# Editing a nanobody against a Burkholderiaceae copper-binding protein

The target is a plastocyanin/azurin family copper-binding protein from Burkholderiaceae, or possibly one domain of it.

Target sequence: MQGHMQTQTQSPNAAVIRNFMFMPMAMTVKAGSTVTWKNLDGEPHTVVNDAGMFRSAALDQNDTYQFRFDKPGIYKIFCGIHPNMKQTITVQ

Starting nanobody (VHH): QVQLQESGGGLVQPGGSLRLSCIASGRISSLNAMGWFRQVPGKERTFVSGIILGGDSTYYVNSVKGRFTISRDRAKNTVYLQMNSLKPEDTAVYYCAALSLEDFEMYWGQGTQVTVSS

Co-folded model of the target and the binder:
């Protein structure tokens, strides 16, 4: 069951990880944008693309990870430690 | 630098209603969303409902759909949770939350107790 807070496409190229959720769970960015994730949980999390294009190291509390999205497309993101934590990033 | 002040919790019989309020103050122009989480003792805080401040889109966990309604008063920087048809399983501490992606922060109120009991 999906629990989340979301923002619209005019948000910064930023996401947080809190309460075992990516926030926003869906976001749209322009090609060439860099997205930054920050883990706000005390538990470690990772940022992993399901197509294998990138994988962060374990992010402790307040750690960040960045990835630049050059190619338009739909990118599915999950936490490798907690695989039910999911996010969709649309690049256009 | 955002402060959240909750009110409206209390004791109510099953089938009753409560309205929670959350007033945001401080650097509120940076906020992207506000919402409500709840926590029972010994469990993680879980999402209840949220509202996107830019376009007023609303979201709910399935267990409260049709019973709870989130809304806001833009002029008062206040978000409301109207809770109808309350059940004993809705008993929890309810926390207001605010998300700032520009600040990479999630702000919390101190919580308000909702108890649904005969």
């Amino acid at each position: 069951m999906q629990g989340h807070m979301q923002t619209q496409t005019q948000s910064p190229n930023a996401a947080v990880i809190r309460n075992f959720m990516f926030m926003p769970m869906a976001m749209t960015v322009k090609a060439g944008s860099t997205v930054t994730w920050k883990n706000l949980d005390g538990e470690p999390h990772t940022v992993v693309n399901d197509a294998g294009m990138f994988r962060s190291a374990a992010l402790d509390q307040n750690d960040t990870y960045q990835f630049r999205f050059d190619k338009p497309g739909i990118y599915k993101i999950f936490c490798g430690i907690h695989p039910n934590m999911k996010q969709t990033i649309t690049v256009q | 630098q955002v402060q959240l002040q909750e009110s409206g919790g209390g004791l109510v019989q099953p089938g009753g209603s409560l309205r929670l309020s959350c007033i945001a103050s401080g650097r509120i122009s940076s906020l992207n969303a506000m919402g409500w989480f709840r926590q029972v003792p010994g469990k993680e805080r879980t999402f209840v409902s949220g509202i996107i401040l830019g376009g007023d889109s609303t979201y709910y966990v399935n267990s409260v759909k049709g019973r709870f309604t989130i809304s806001r008063d833009r002029a008062k920087n206040t978000v409301y949770l109207q809770m109808n048809s309350l059940k004993p399983e809705d008993t929890a501490v309810y926390y207001c939350a605010a998300l700032s992606l520009e600040d990479f922060e999630m702000y919390w109120g101190q919580g308000t107790q909702v108890t649904v009991s005969s």

The site considered here spans strands and loops, mostly in the target's N-terminal half, and mixes polar and nonpolar side chains. Numbering is sequential along each chain rather than by an antibody scheme, and every edit is to the binder. All structures and binding outcomes are computed, not measured. The starting nanobody, our initial lead, has no reliable modelled position on the target, so its contacts are unknown.

Design 1. M34L in CDR1 accompanies L101P and F104I in CDR3, replacing residues with no known partners. Predicted affinity decreases, and the binder remains unplaced. Proline restricts the backbone and may distort CDR3, but its effect cannot be separated from the others.

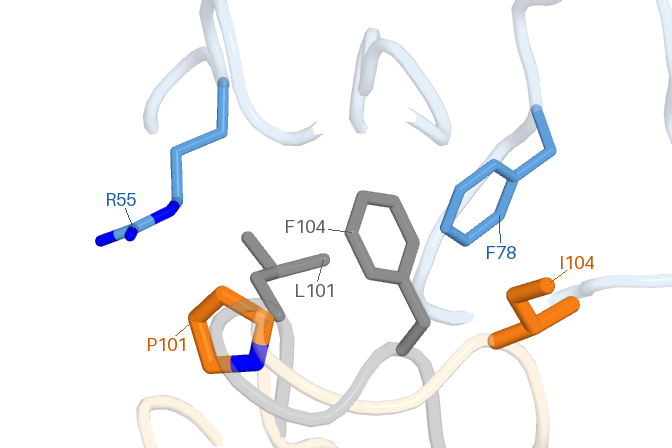
F104I and L101P near target Arg55 and Phe78, with the old binder overlaid on the new pose (old side chains gray, new orange, target residues blue). Here and below, any dashes link polar atoms that lie close in one sampled model; some don't hold up in repeat predictions, and the text doesn't count them.

Design 2. L31I branches a CDR1 side chain closer to the backbone, while E102W exchanges a CDR3 acid for a large aromatic ring. The result is a poorer predicted binder. No dependable interface appears, so contacts cannot explain the loss.

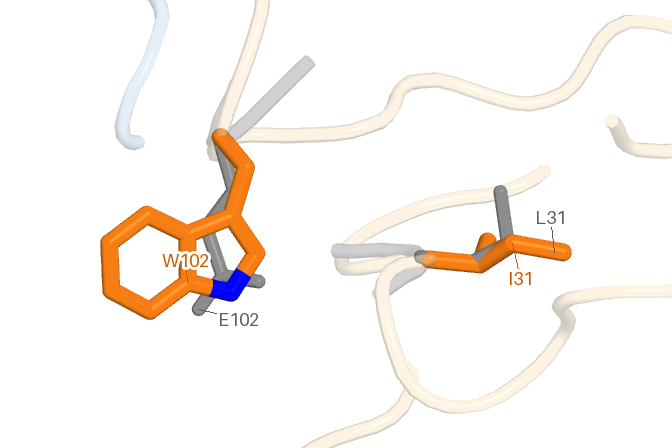
E102W and L31I, with the old binder overlaid on the new pose and no target residue close enough to draw.

Design 3. Two conservative edits fall in CDR2: I52L shifts a methyl branch, and Y59F removes a hydroxyl. Predicted affinity is essentially unchanged, and the lead stays. The binding position is still uncertain; perhaps such small changes offer the target little that is new.

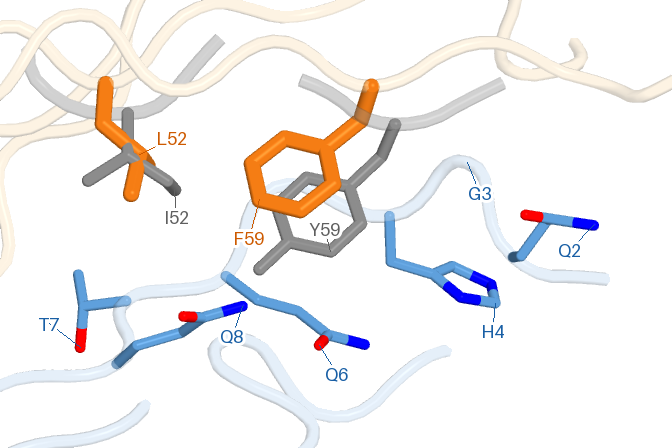
Y59F and I52L near target Gln2, His4, Gln6 and Gln8.

Design 4. I28T makes CDR1 more polar, I52M puts a flexible chain in CDR2, and E102W enlarges a CDR3 residue. Against the current lead, predicted affinity decreases. Neither model places the binder reliably, leaving the cause open.

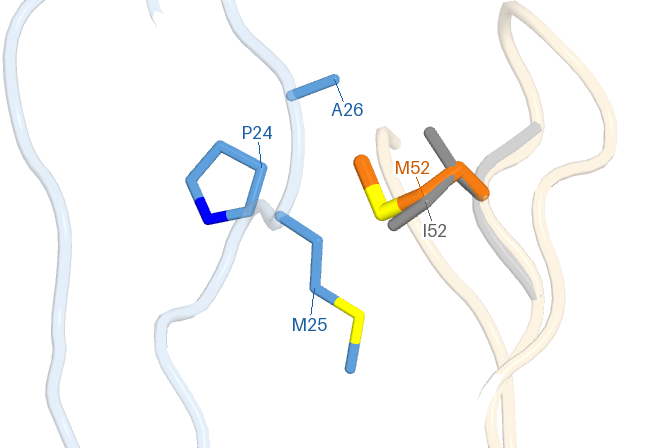
I52M near target Pro24, Met25 and Ala26, with the old binder overlaid on the new pose.

Design 5. G35P replaces a flexible glycine at the end of CDR1, and I52N makes a nonpolar CDR2 position polar. This is a poorer predicted binder, again without a settled interface. Proline lacks a backbone NH and could disturb the strand leaving CDR1.

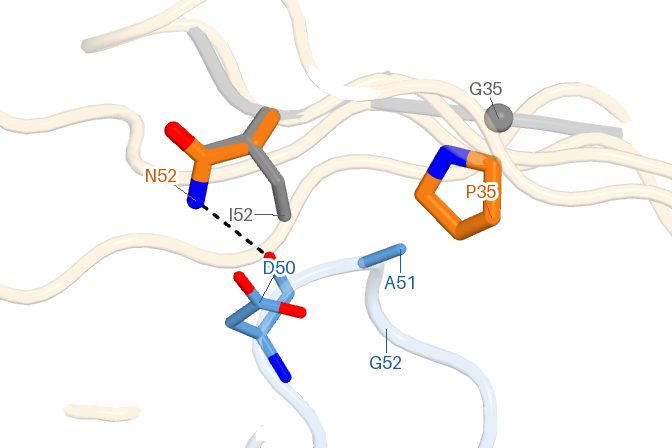
I52N and G35P near target Asp50, Ala51 and Gly52, with the old binder overlaid on the new pose.

Design 6. A33M lengthens a small CDR1 side chain, and F104R trades a CDR3 ring for a positive charge. Predicted affinity decreases. Crowding or lost nonpolar surface could be responsible, but there are no trustworthy contacts to check.

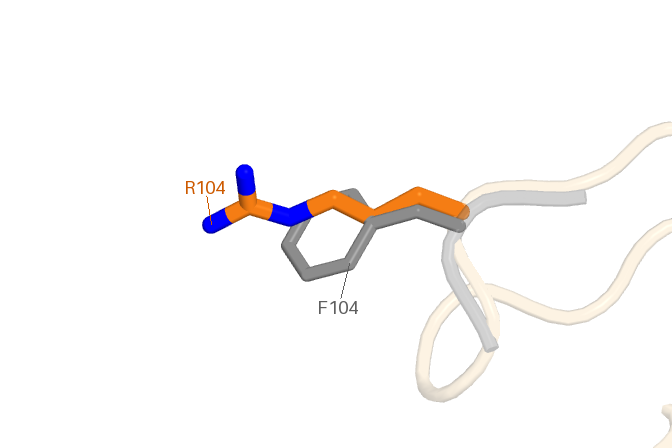
F104R, with the old binder overlaid on the new pose and no target residue within drawing range.

Design 7. Y59W in CDR2 and L101F in CDR3 both install larger, aromatic side chains. The pair makes a poorer predicted binder that still has no defined position. Added bulk is evidently not enough here.

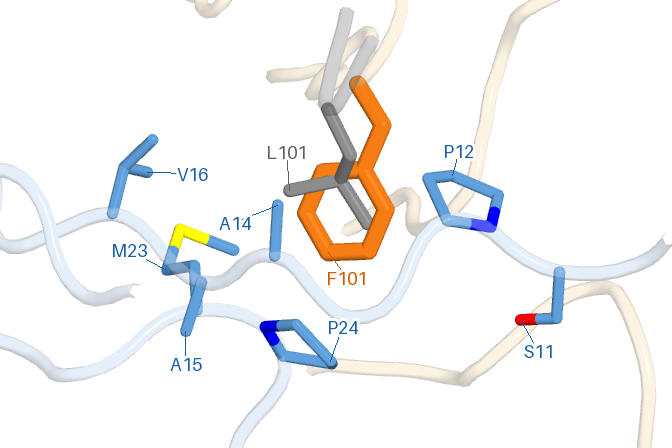
L101F near target Pro12, Ala14, Ala15 and Pro24.

Design 8. S57D adds a negative charge to CDR2, while F104L leaves a CDR3 position nonpolar but removes its ring. Predicted affinity decreases. The placement stays too uncertain to assign the loss to either edit.

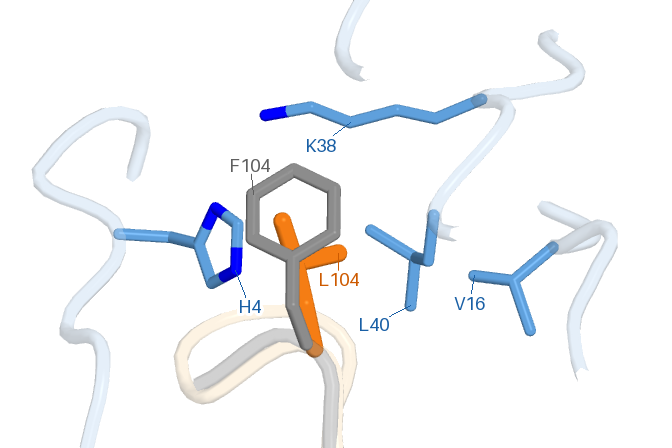
F104L near target His4, Val16, Lys38 and Leu40, with the old binder overlaid on the new pose.

Design 9. Y59K in CDR2 and L101R in CDR3 add positive charges, and A97I enlarges the base of CDR3. The nanobody becomes a poorer predicted binder and remains unplaced. Charged groups are costly to bury, though no contacts confirm that explanation.

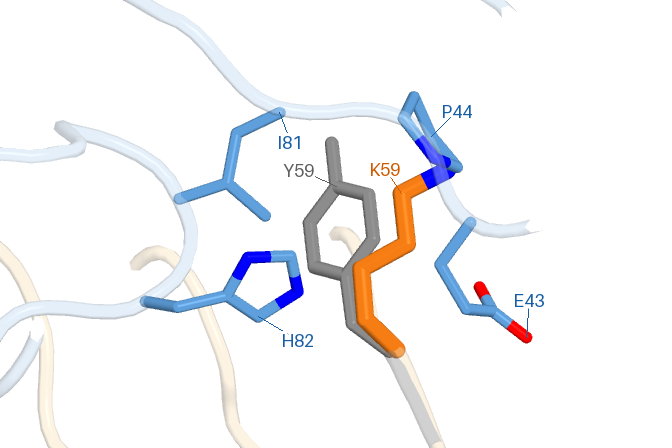
Y59K near target Glu43, Pro44, Ile81 and His82, with the old binder overlaid on the new pose.

Design 10. L31I in CDR1 is paired with I52M in CDR2, at positions still without known partners. Predicted affinity increases, and this becomes the current lead. A defined interface now emerges: binder Met52 rests against target Pro24, while binder Ile31 makes no consistent contact. Methionine's flexible chain plausibly fits around the proline ring. However, both edits appeared separately in poorer predicted binders, each alongside E102W, and neither has been tested alone.

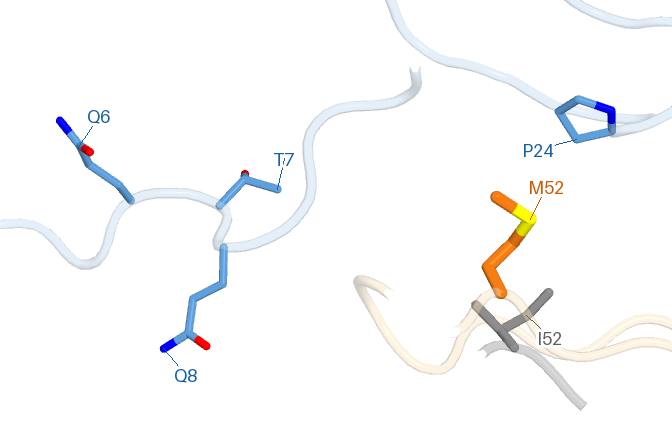
I52M near target Gln6, Thr7, Gln8 and Pro24.

Design 11. I28T in CDR1 and E102W in CDR3 replace residues that do not consistently touch the target. Predicted affinity decreases sharply, and the defined binding position is lost. The old contacts do not explain this, although an altered loop shape might.

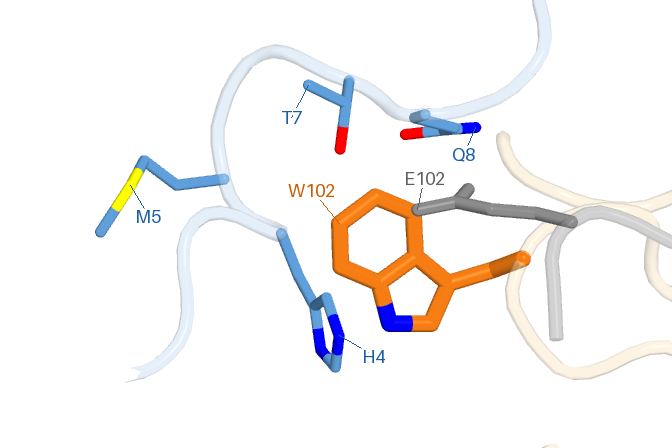
E102W near target His4, Met5, Thr7 and Gln8.

Design 12. S29D in CDR1, Y59Q in CDR2 and E102W in CDR3 are combined. Of the old residues, only Tyr59 has a steady partner, target Met25. The result is a better predicted binder, and all three edits carry forward. Binder Trp102 lies against target Ser11 and Pro12, while binder Asp29 and Gln59 just graze target Gln8 and Ala26, respectively. An indole ring offers proline a broad, flat packing surface. Since E102W also appears in designs 2, 4 and 11, any benefit seems to depend on the accompanying residues.

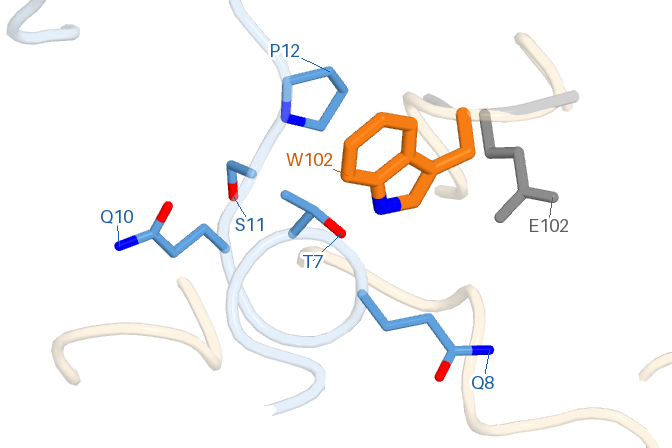
E102W near target Gln10, Ser11 and Pro12.

Design 13. I28T in CDR1 joins D103E, which lengthens a CDR3 acid by one carbon. Neither old residue has a regular target partner. Predicted affinity increases, giving a new lead. The new side chains also lack steady contacts, but binder Trp102 now reaches target Gln10. The gain may be indirect, with a small loop adjustment seating the tryptophan better.

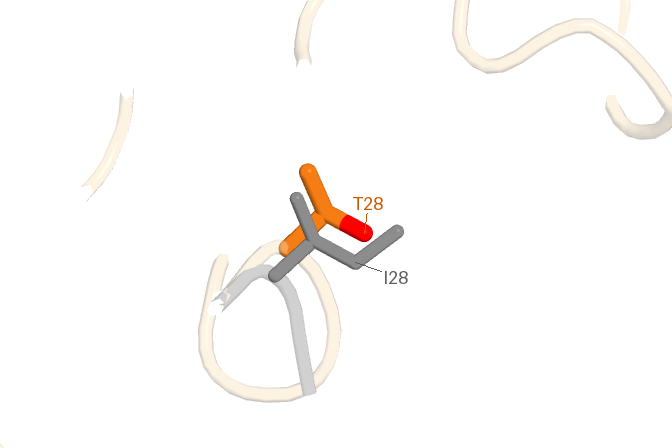
I28T, with no target residue near enough to be shown.

Design 14. L99P and W102K both alter CDR3. Binder Leu99 sits on target Val16 and Met23, and binder Trp102 on target Gln6, Gln10, Ser11 and Pro12. This is a much poorer predicted binder, with no reliable placement. Proline probably cannot match leucine's reach, and lysine lacks tryptophan's flat face; either could account for the loss.

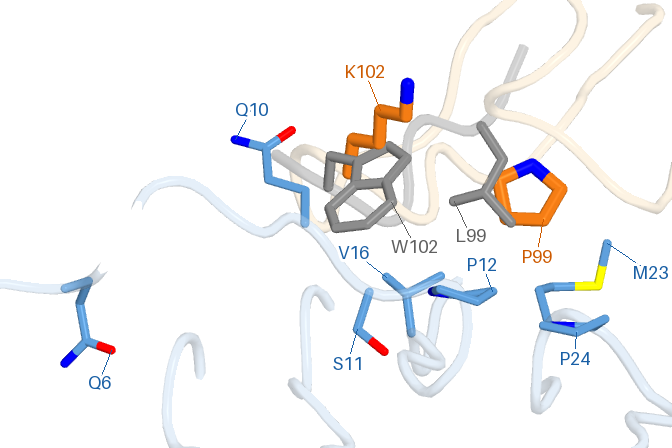
W102K and L99P near target Gln10, Ser11, Pro12, Val16 and Met23.

Design 15. N32R lengthens and charges a CDR1 residue that brushes target Ser11 and Pro12. L99V shortens the CDR3 leucine lying on target Val16 and Met23. Predicted affinity decreases steeply, and the interface becomes undefined. Valine may leave a gap in the nonpolar packing, or arginine may crowd the target loop.

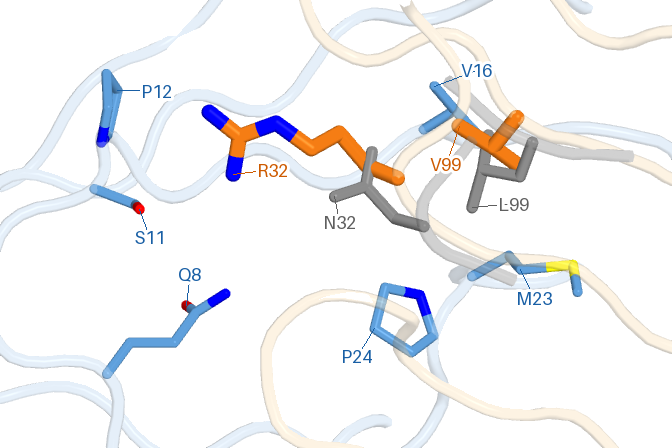
L99V and N32R near target Ser11, Pro12, Val16 and Met23.

Design 16. D29Q neutralizes a CDR1 residue that now has no steady contact. L101E replaces the CDR3 leucine nestled among target Pro12, Ala14, Ala15 and Pro24. The design is a far poorer predicted binder and loses its defined position. The glutamate is the likelier cause, since proline and alanine side chains cannot compensate for a buried charge.

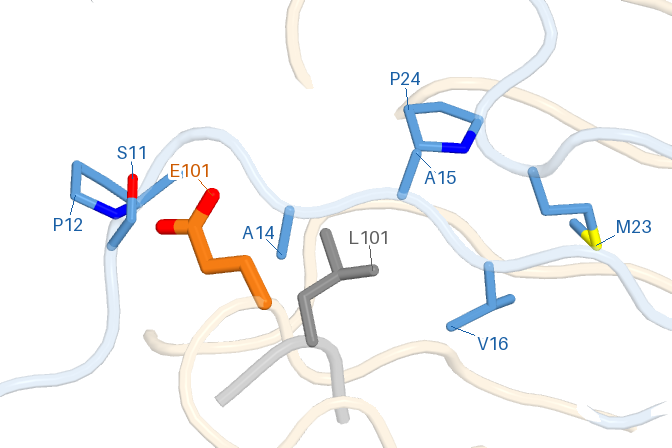
L101E near target Pro12, Ala14, Ala15 and Pro24.

Design 17. I31R charges a CDR1 position with no consistent partner, and L101M replaces the CDR3 leucine on the target's proline and alanine patch. Predicted affinity decreases greatly, leaving no dependable interface. Methionine is nonpolar but may fill the patch less snugly than branched leucine. Arginine could also unsettle CDR1.

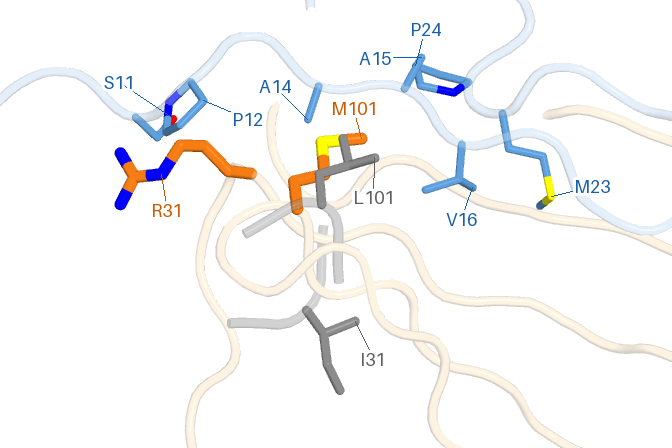
L101M and I31R near target Ser11, Pro12, Ala14, Ala15 and Pro24.

Design 18. L99W and L101M replace both CDR3 leucines, the first touching target Val16 and Met23, the second the proline and alanine patch. A much poorer predicted binder results, with its placement uncertain. Both replacements are hydrophobic, which suggests that shape matters too. With design 15, this hints that position 99 needs an intermediate size, although no edit there is isolated.

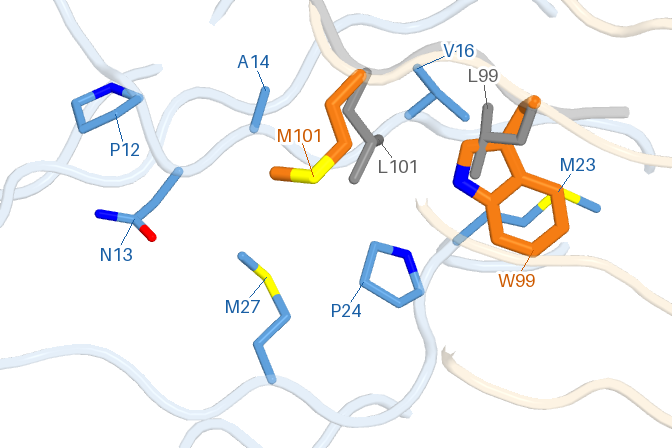
L101M and L99W near target Pro12, Ala14, Val16, Met23 and Pro24.

Design 19. G54I adds a branched side chain to CDR2, and S100D places an acid between the CDR3 leucines. Neither old residue makes steady contact. Predicted affinity increases, and both edits are kept. Binder Ile54 meets target Thr9 and Gln10, while binder Asp100 has no regular partner. Isoleucine plausibly extends the interface by covering the nonpolar parts of these polar residues, though the aspartate may also contribute.

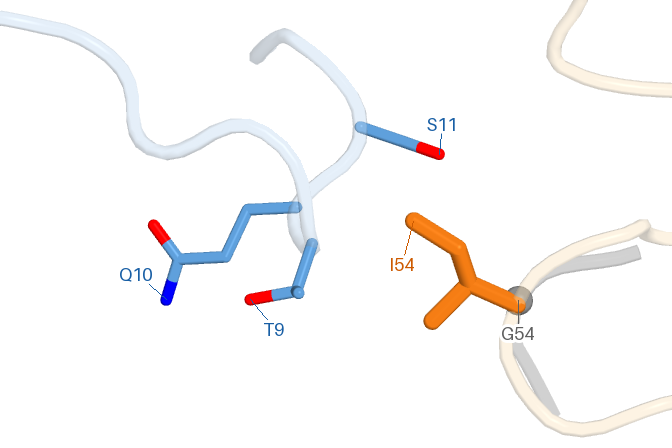
G54I near target Thr9, Gln10 and Ser11.

Design 19 is the best overall, carrying I28T, S29D, L31I, I52M, G54I, Y59Q, S100D, E102W and D103E. It is a far better predicted binder than the start, although confidence in its modelled interface is only moderate.

Final sequence: QVQLQESGGGLVQPGGSLRLSCIASGRTDSINAMGWFRQVPGKERTFVSGIMLIGDSTQYVNSVKGRFTISRDRAKNTVYLQMNSLKPEDTAVYYCAALDLWEFEMYWGQGTQVTVSS

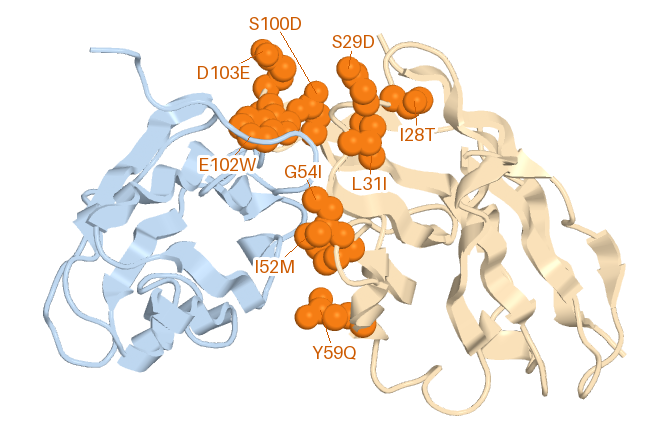
The final complex, with the target pale blue, the binder pale orange and side chains that differ from the start as orange spheres.

Against this target, the predictions favor a nonpolar CDR3 core of well-matched shapes. Binder Leu99 covers target Val16 and Met23, and binder Leu101 fits among target Pro12, Ala14, Ala15 and Pro24. Binder Trp102 lays its ring on target Ser11 and Pro12, and binder Phe104 spans target Ala14, Val16, Thr36 and Lys38. Binder Met106 adds packing on target Arg18 and Met23.

Around this core, CDR2 supplies flexible Met52 against target Pro24, branched Ile54 against target Thr9 and Gln10, and Gln59 against target Met25. In CDR1, the small polar Asn32 hydrogen-bonds to target Ser11. Framework aromatics also take part: Phe37 on target Asn19 and Met23, Phe47 on target Met21, and Trp108 on target Arg18. Binder Arg45 forms a backbone hydrogen bond with target Asn19. Binder Glu44 lies near target Glu43, a possible repulsion that remains untested.

The predictions favor keeping both CDR3 leucines and avoiding charge at binder position 101, lysine at 102 and arginine at 31 or 32. Added acids are accommodated at binder positions 29 and 100, which lack steady target contact. Because every design combines edits, these preferences are inferences, and the same edit can fare differently in different company.